Engineer: How does a nanobody grip a surface where exposed hydrophobic side chains, which favor burial, sit beside charged ones that need water or a partner? That is the problem at this site on a STAS/SEC14 domain-containing protein from Hymenobacteraceae.

The target is: MNIFHNSFIKLDYEPTTDVLSVNMPTVNVVNMSEVKHTLEIIVEHVRSYDVKRLLVDARKTEIEIDEDIYTAIVSEFSRSLMATRLQKVARIVSSSTVRENVVKKVYGENKLTLEFKNFTDIAPAMEWLVQRER

The starting nanobody, numbered sequentially rather than by an antibody scheme, is: QVQLVESGGGLVQAGGSLRLSCAASGSISSLAAVGWYRQAPGKQREVVATSFIGGYKFYADSVKGRFTISRDNDKNTVDLQMNNLKPEDTADYYCRAYRRISRGSALRYWGQGTQVTVSS

Co-folded model of the target and the binder:
């Protein structure tokens, strides 16, 4: 169900699977303050709903800022998420944005308790998010 | 075209403070972002702090709580107040500006740099 939306993002929460879903906006230096605020809104909803699983749909997200700044923003967001009880993050990217190794590295190198994986389609992302350990 | 001139670098003892200033040739209020990077000998250049249009300020984890970035519209400068300096803060410090063009894109500019040395 939709629990938040504005001109930048839409948050949908499914209590039966404990999955919060978000569509990520395009990032550029002009809208960076709004993007930063939007990331804070995501973290706050993860905290207030005690969300364990996050689906990030970035298929329409374009990154139009310096890679160094983008890396720092992703690192800060990741760190904020790790301060919650979040366990898994699935990120959906378009095949044309294969240069997302920076995001993969940030999550892989800086994560302590949070699992992160990239996908190109929603179905496999959801399957991975909701699967139990064996 | 934006020209950037840094000043305020020098030698300071550990625990001390320094204030860097970056003067821009155009109005800083029109810059989409302006900030500071640093490069220590043998290391890659890294972001220190960035002030974005709309009020967001980003700080690297290594400087949070010690460094403060600010825009001074009267002096047309972007300043970096550096407190509780440590030897690992020793580097060349560069001003970086992003001038907005249409469609949310920006042109990128570097200053010439100013040297900061923190002695133990």

Analyst: Every structure and binding effect here is computed, not measured. At the start, the binder's CDR2 lies against target V29, M32, S33 and I69, while CDR3 brings R96 and R108 to target D66.

Engineer: Is the T50->S + F52->L + Y98->H + G104->A mutant a stronger binder?

Analyst: No, it's predicted to be far weaker, with no reliable placement. Binder F52 in CDR2 and Y98 in CDR3 originally cover target V29 and I69. Shrinking both plausibly costs hydrophobic packing, though no replacement is isolated.

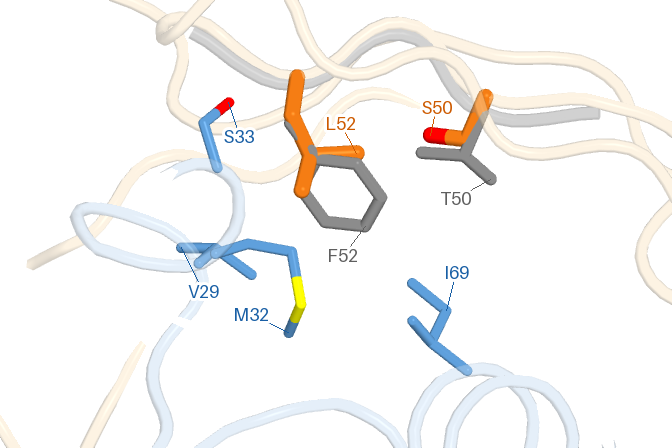
F52->L + T50->S overlaid on the earlier pose near target V29, M32 and I69, with old side chains gray, new ones orange and target residues blue. Each close-up shows one of several predicted models, with close polar atoms joined by dashes; some don't hold up in repeat predictions, and the text doesn't count them.

Engineer: Compare A32->N + Y56->F + G104->R + R108->Q with the current lead, still the starting design: which binds more tightly?

Analyst: Neither; they look equivalent in the prediction, so the lead stays. Binder Q108 loses the salt bridge to target D66, while F56 keeps a ring against target M32 and K36. New packing of binder F58 against target D68 may offset the loss.

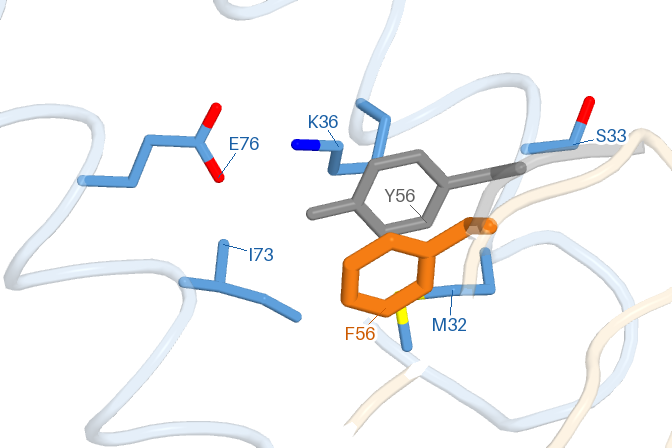
Y56->F beside target M32, S33 and K36.

Engineer: Would S30->R + V34->I strengthen the binder's grip?

Analyst: Yes, predicted binding strengthens, and this becomes the current lead. Neither CDR1 position touches the target consistently, before or after. Nearby binder A32 gains packing against target V30, so the effect may be indirect.

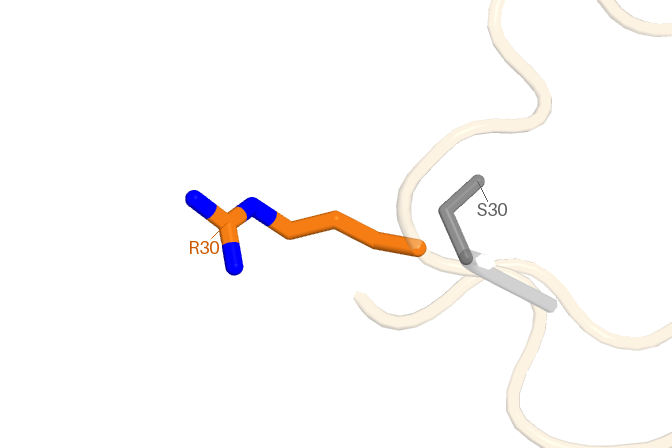
S30->R, with the old binder overlaid on the new pose and no target residue close enough to draw.

Engineer: Does I53->E + Y56->H + G104->Y + S105->N weaken or strengthen the association?

Analyst: It's predicted to weaken it, so the lead stays. In CDR2, E53 preserves the backbone hydrogen bond to target S33, but H56 loses tyrosine's contacts with target M32 and I73 and its own bond to S33. A smaller, more polar ring probably covers that patch less well.

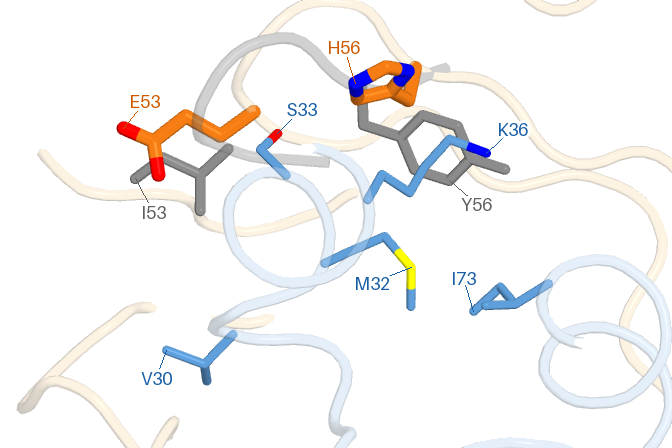
Y56->H + I53->E near target M32, S33 and I73.

Engineer: What verdict would you give Y56->Q + Y98->F?

Analyst: Unfavorable; predicted binding drops sharply. The binder shifts, with Q56 leaving target M32, K36 and I73 for V29. Binder F98 still meets target D66 but lacks the hydroxyl to hydrogen-bond with it. Either change could drive the shift.

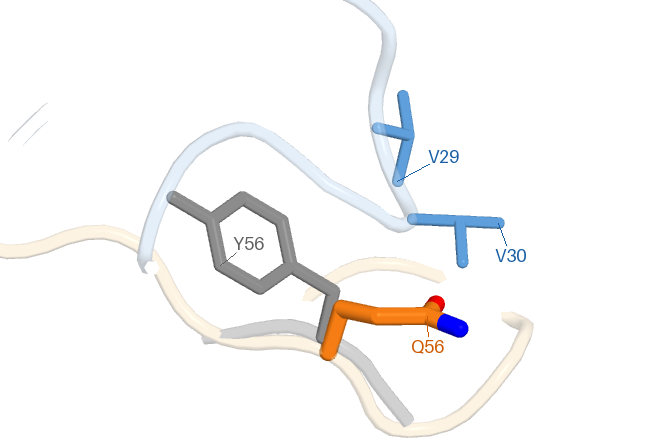
Y56->Q near target V29 and V30, with the old binder overlaid on the new pose.

Engineer: Is F52->I + G54->N + G55->A + G104->D a stronger binder?

Analyst: No, it's modelled as much weaker, and its position is uncertain. In the lead, binder F52 spans target V29, M32 and I69, and G55 makes a backbone hydrogen bond to target S33. Losing the ring or restricting the glycine-rich turn could spoil that fit.

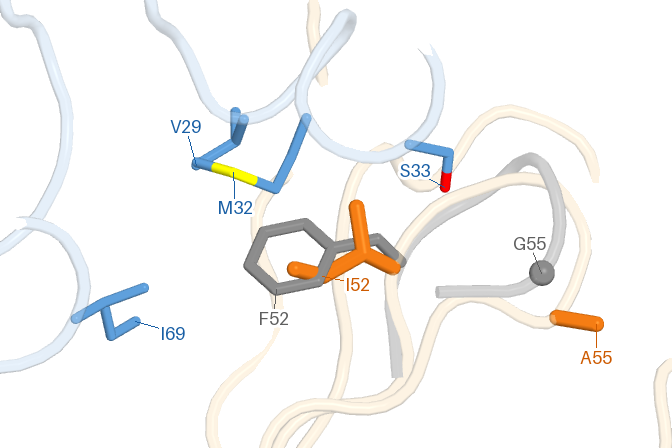
F52->I + G55->A overlaid on the earlier pose near target V29, M32, S33 and I69.

Engineer: Which binds more tightly, T50->I + F58->L or the current lead?

Analyst: The mutant does, by prediction, and becomes the current lead. In CDR2, T50 only grazes target I69, whereas the nonpolar I50 nestles against it. Binder L58 keeps target A72 but gives up I69. Binder Y56 and K64 gain polar contacts with target E76, and binder D61 pairs with target R79. The two replacements can't be credited separately.

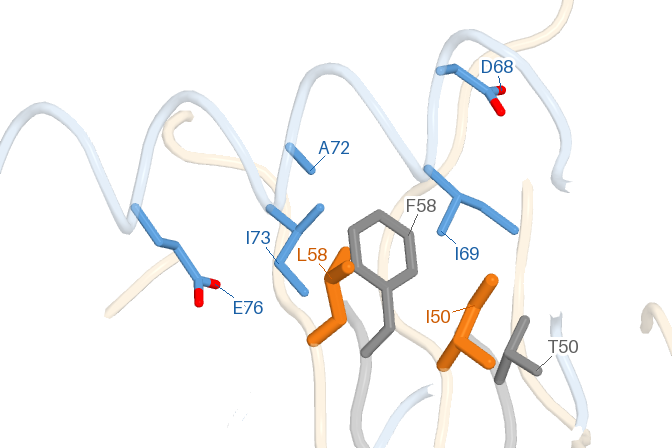
F58->L + T50->I beside target I69, A72 and E76.

Engineer: Would G54->H + Y98->K strengthen the grip?

Analyst: No, the predicted grip is far weaker, with no dependable pose. Binder Y98 rests on target V29 and hydrogen-bonds to D66. Lysine complements that acid's charge but probably can't replace the ring's packing, and H54 may also disturb CDR2.

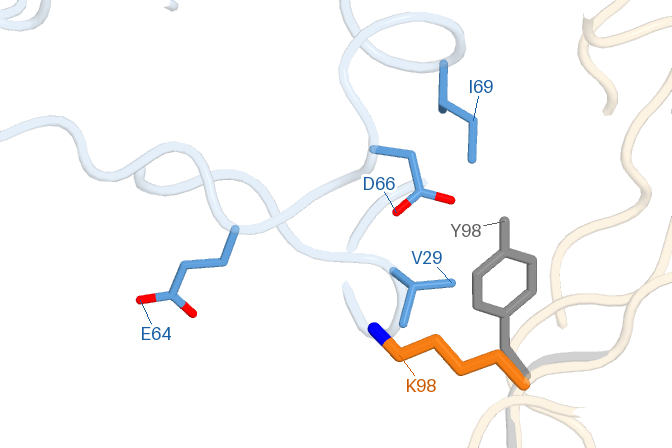
Y98->K overlaid on the earlier pose near target V29, D66 and I69.

Engineer: Does I50->R + G55->K + R96->H + G104->Q weaken or strengthen the association?

Analyst: It greatly weakens the modelled association, leaving no trustworthy arrangement. Binder R50 would bring a charge against hydrophobic target I69, and H96 would probably forfeit the salt bridge to target D66.

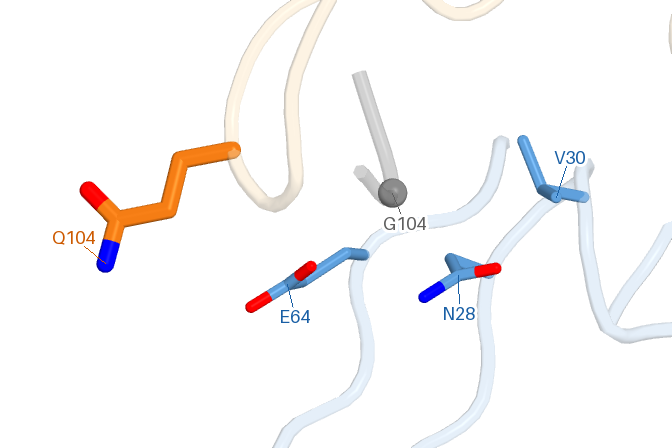
G104->Q overlaid on the earlier pose near target N28, V30 and E64.

Engineer: What's your verdict on I50->V + F52->Y + G54->R + Y56->S?

Analyst: Unfavorable; expected binding falls steeply, and the new contacts are uncertain. Binder Y56 reaches target M32, K36, I73 and E76, a span serine can't match. That is a plausible cause, but three other CDR2 positions change too.

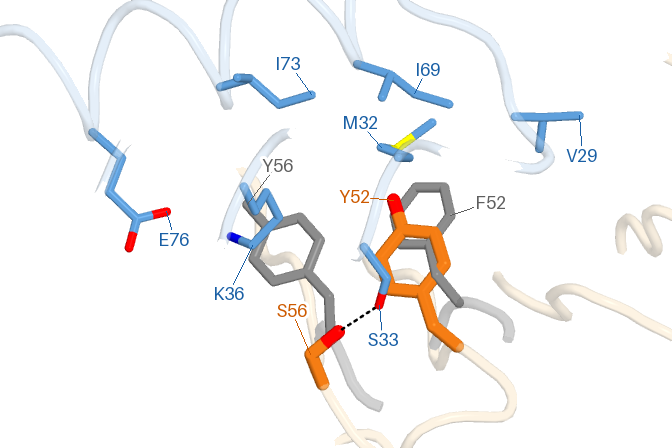
Y56->S + F52->Y near target M32, K36, I69 and I73.

Engineer: Is I50->F + L58->N + Y98->K + G104->S a stronger binder?

Analyst: No, it's predicted to be far weaker and finds no convincing placement. Binder F50 may crowd target I69, N58 would offer a polar group to target A72, and K98 again removes the ring beside target V29.

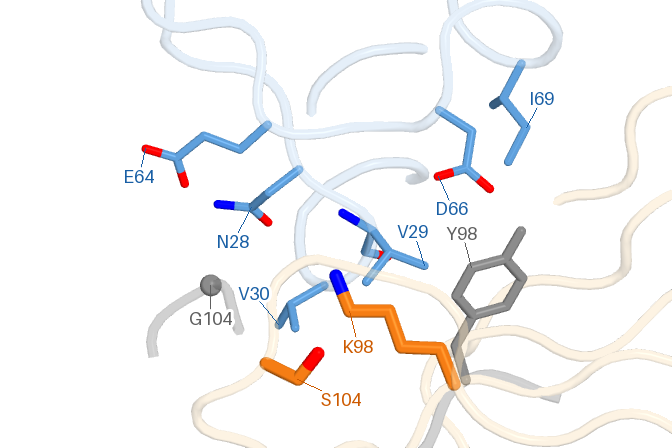
Y98->K + G104->S overlaid on the earlier pose near target V29, E64 and D66.

Engineer: Compare G54->L + G55->A + Y98->I + A106->V with the current lead: which holds more tightly?

Analyst: The lead does, by a wide predicted margin. Binder I98 only brushes target V29 and loses the hydrogen bond to D66. Binder positions 53 and 55 also lose their backbone bonds to target S33, so both CDR2 and CDR3 appear to loosen.

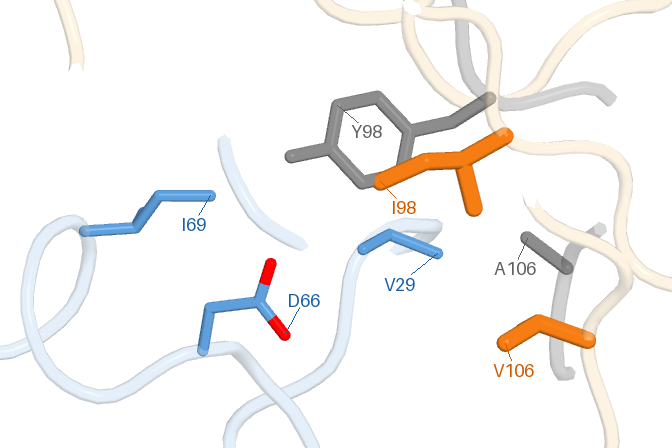
Y98->I + A106->V beside target V29, D66 and I69.

Engineer: Would L31->F + R108->E strengthen the grip?

Analyst: No, it weakens the computed grip. Binder position 31 in CDR1 makes no lasting contact either way. At binder position 108, a salt bridge to target D66 gives way to two neighboring negative charges. Since an earlier mutant tolerates neutral glutamine there, repulsion seems a likelier cause than the missing bridge alone.

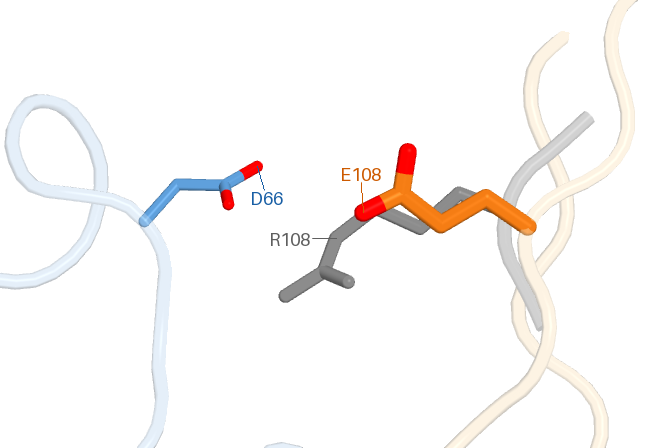
R108->E beside target D66.

Engineer: Does G54->Y + A106->D weaken or strengthen the association?

Analyst: It weakens it in the prediction. Binder Y54 makes a backbone hydrogen bond to target S33, so a large residue can fit there. However, D106 in CDR3 puts an acid near target E64, and the hydrogen bonds from binder Y37 and Y56 to target D66 and E76 disappear. These costs may outweigh the packing gained elsewhere.

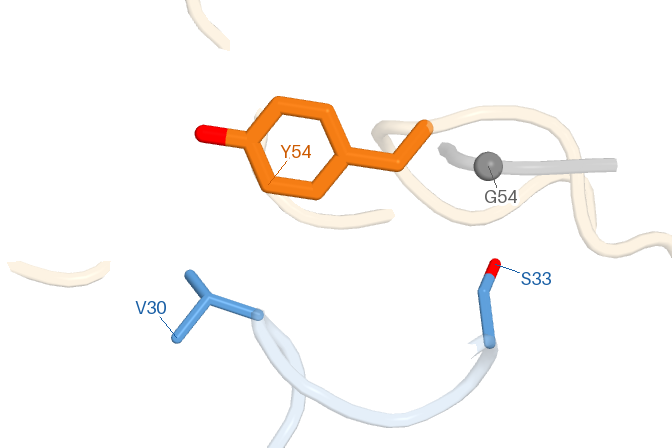
G54->Y beside target V30 and S33.

Engineer: What verdict does A33->L + I53->L + A106->L + R108->K get?

Analyst: Unfavorable; predicted binding goes far down. Yet binder L33 and L106 both press against target V29, L53 keeps its bond to target S33, and K108 still pairs with target D66. Some contacts vanish, including binder Y56 against target I73, but they don't clearly explain so large a drop.

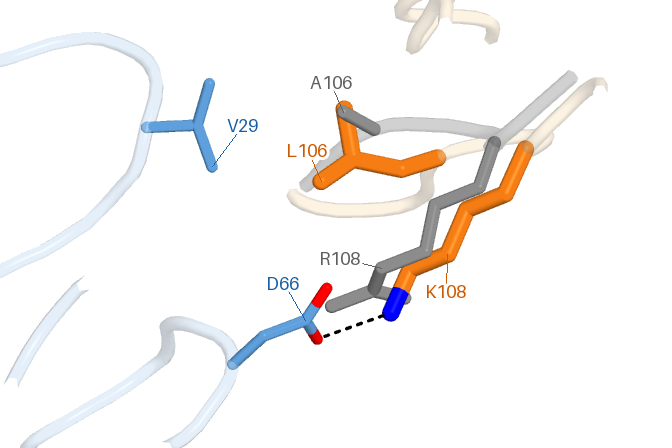
R108->K + A106->L beside target V29 and D66.

Engineer: Which binds more tightly, A32->N + I34->M + Y98->W + A106->S or the current lead?

Analyst: The mutant is predicted to, and becomes the current lead. Binder W98 retains target V29 and the hydrogen bond to D66 while adding I69. Its indole combines a broad face with an NH donor, which seems to suit this mixed surface. The other three replacements leave their own contacts unchanged but may contribute, as binder F52 also regains target I69.

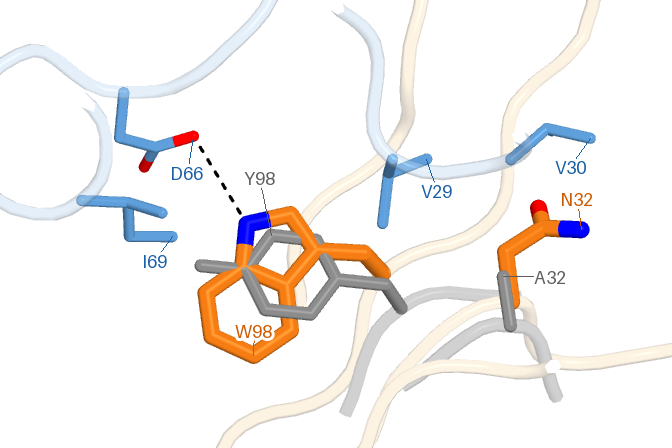
Y98->W + A32->N beside target V29, V30, D66 and I69.

Engineer: Would W98->Y + R100->F strengthen the grip?

Analyst: No, the predicted grip weakens, so the lead stays. Binder Y98 still reaches target V29, I69 and D66. In CDR3, F100 keeps its packing but loses the salt bridge to target E64, and binder R103 loses its bridge to target E62. Lost charge pairing is a likely cause, though the smaller ring at 98 may matter.

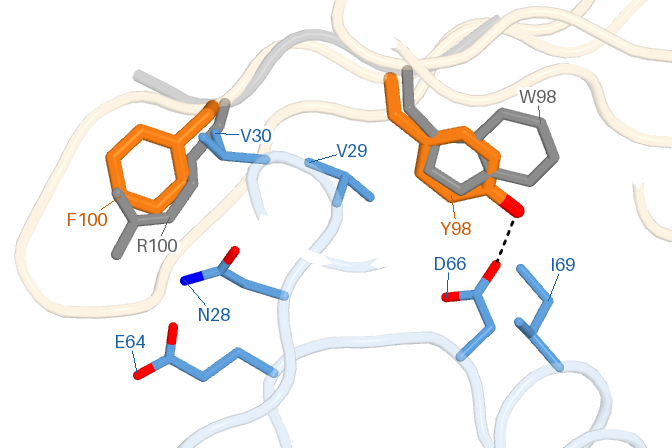
R100->F + W98->Y near target V29, E64, D66 and I69.

Engineer: Which design is best overall?

Analyst: The one carrying S30->R + A32->N + V34->M + T50->I + F58->L + Y98->W + A106->S. It's predicted to bind far better than the start, with a confidently modelled interface.

Its sequence is: QVQLVESGGGLVQAGGSLRLSCAASGSISRLNAMGWYRQAPGKQREVVAISFIGGYKLYADSVKGRFTISRDNDKNTVDLQMNNLKPEDTADYYCRAWRRISRGSSLRYWGQGTQVTVSS

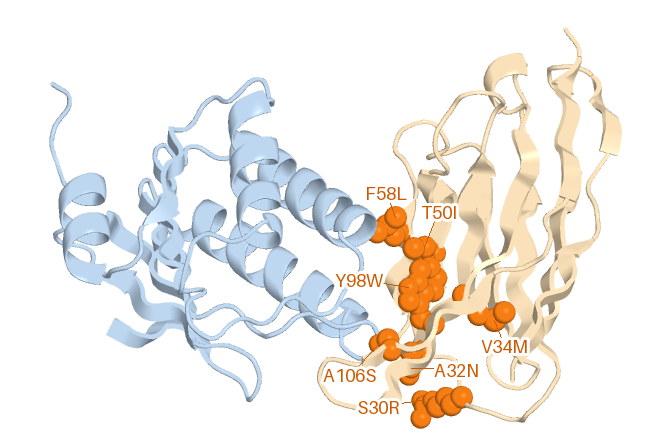
The final complex, with the target pale blue, the binder pale orange and side chains that differ from the start as orange spheres.

Engineer: What does this target want from a binder?

Analyst: The predictions favor a hydrophobic center with charged partners around it. Binder I50 supplies aliphatic packing against target I69, while aromatic F52 and Y56 together cover target V29, M32, I69 and I73. Binder residues 53 to 56 hold target S33 through backbone hydrogen bonds, and every lead keeps glycine at 54 and 55. Binder position 98 appears best served by an aromatic hydrogen-bond donor, tryptophan or tyrosine. Around these, binder R96 and R108 pair with target D66, R100 with target E64, R103 with target E62, and D61 with target R79.

The predictions disfavor small or non-aromatic replacements at binder positions 52, 56 and 98, charge or a bulky ring at 50, and acids at 106 or 108 facing the target's acidic loop. Because every mutant combines replacements, these preferences for single positions remain inferences.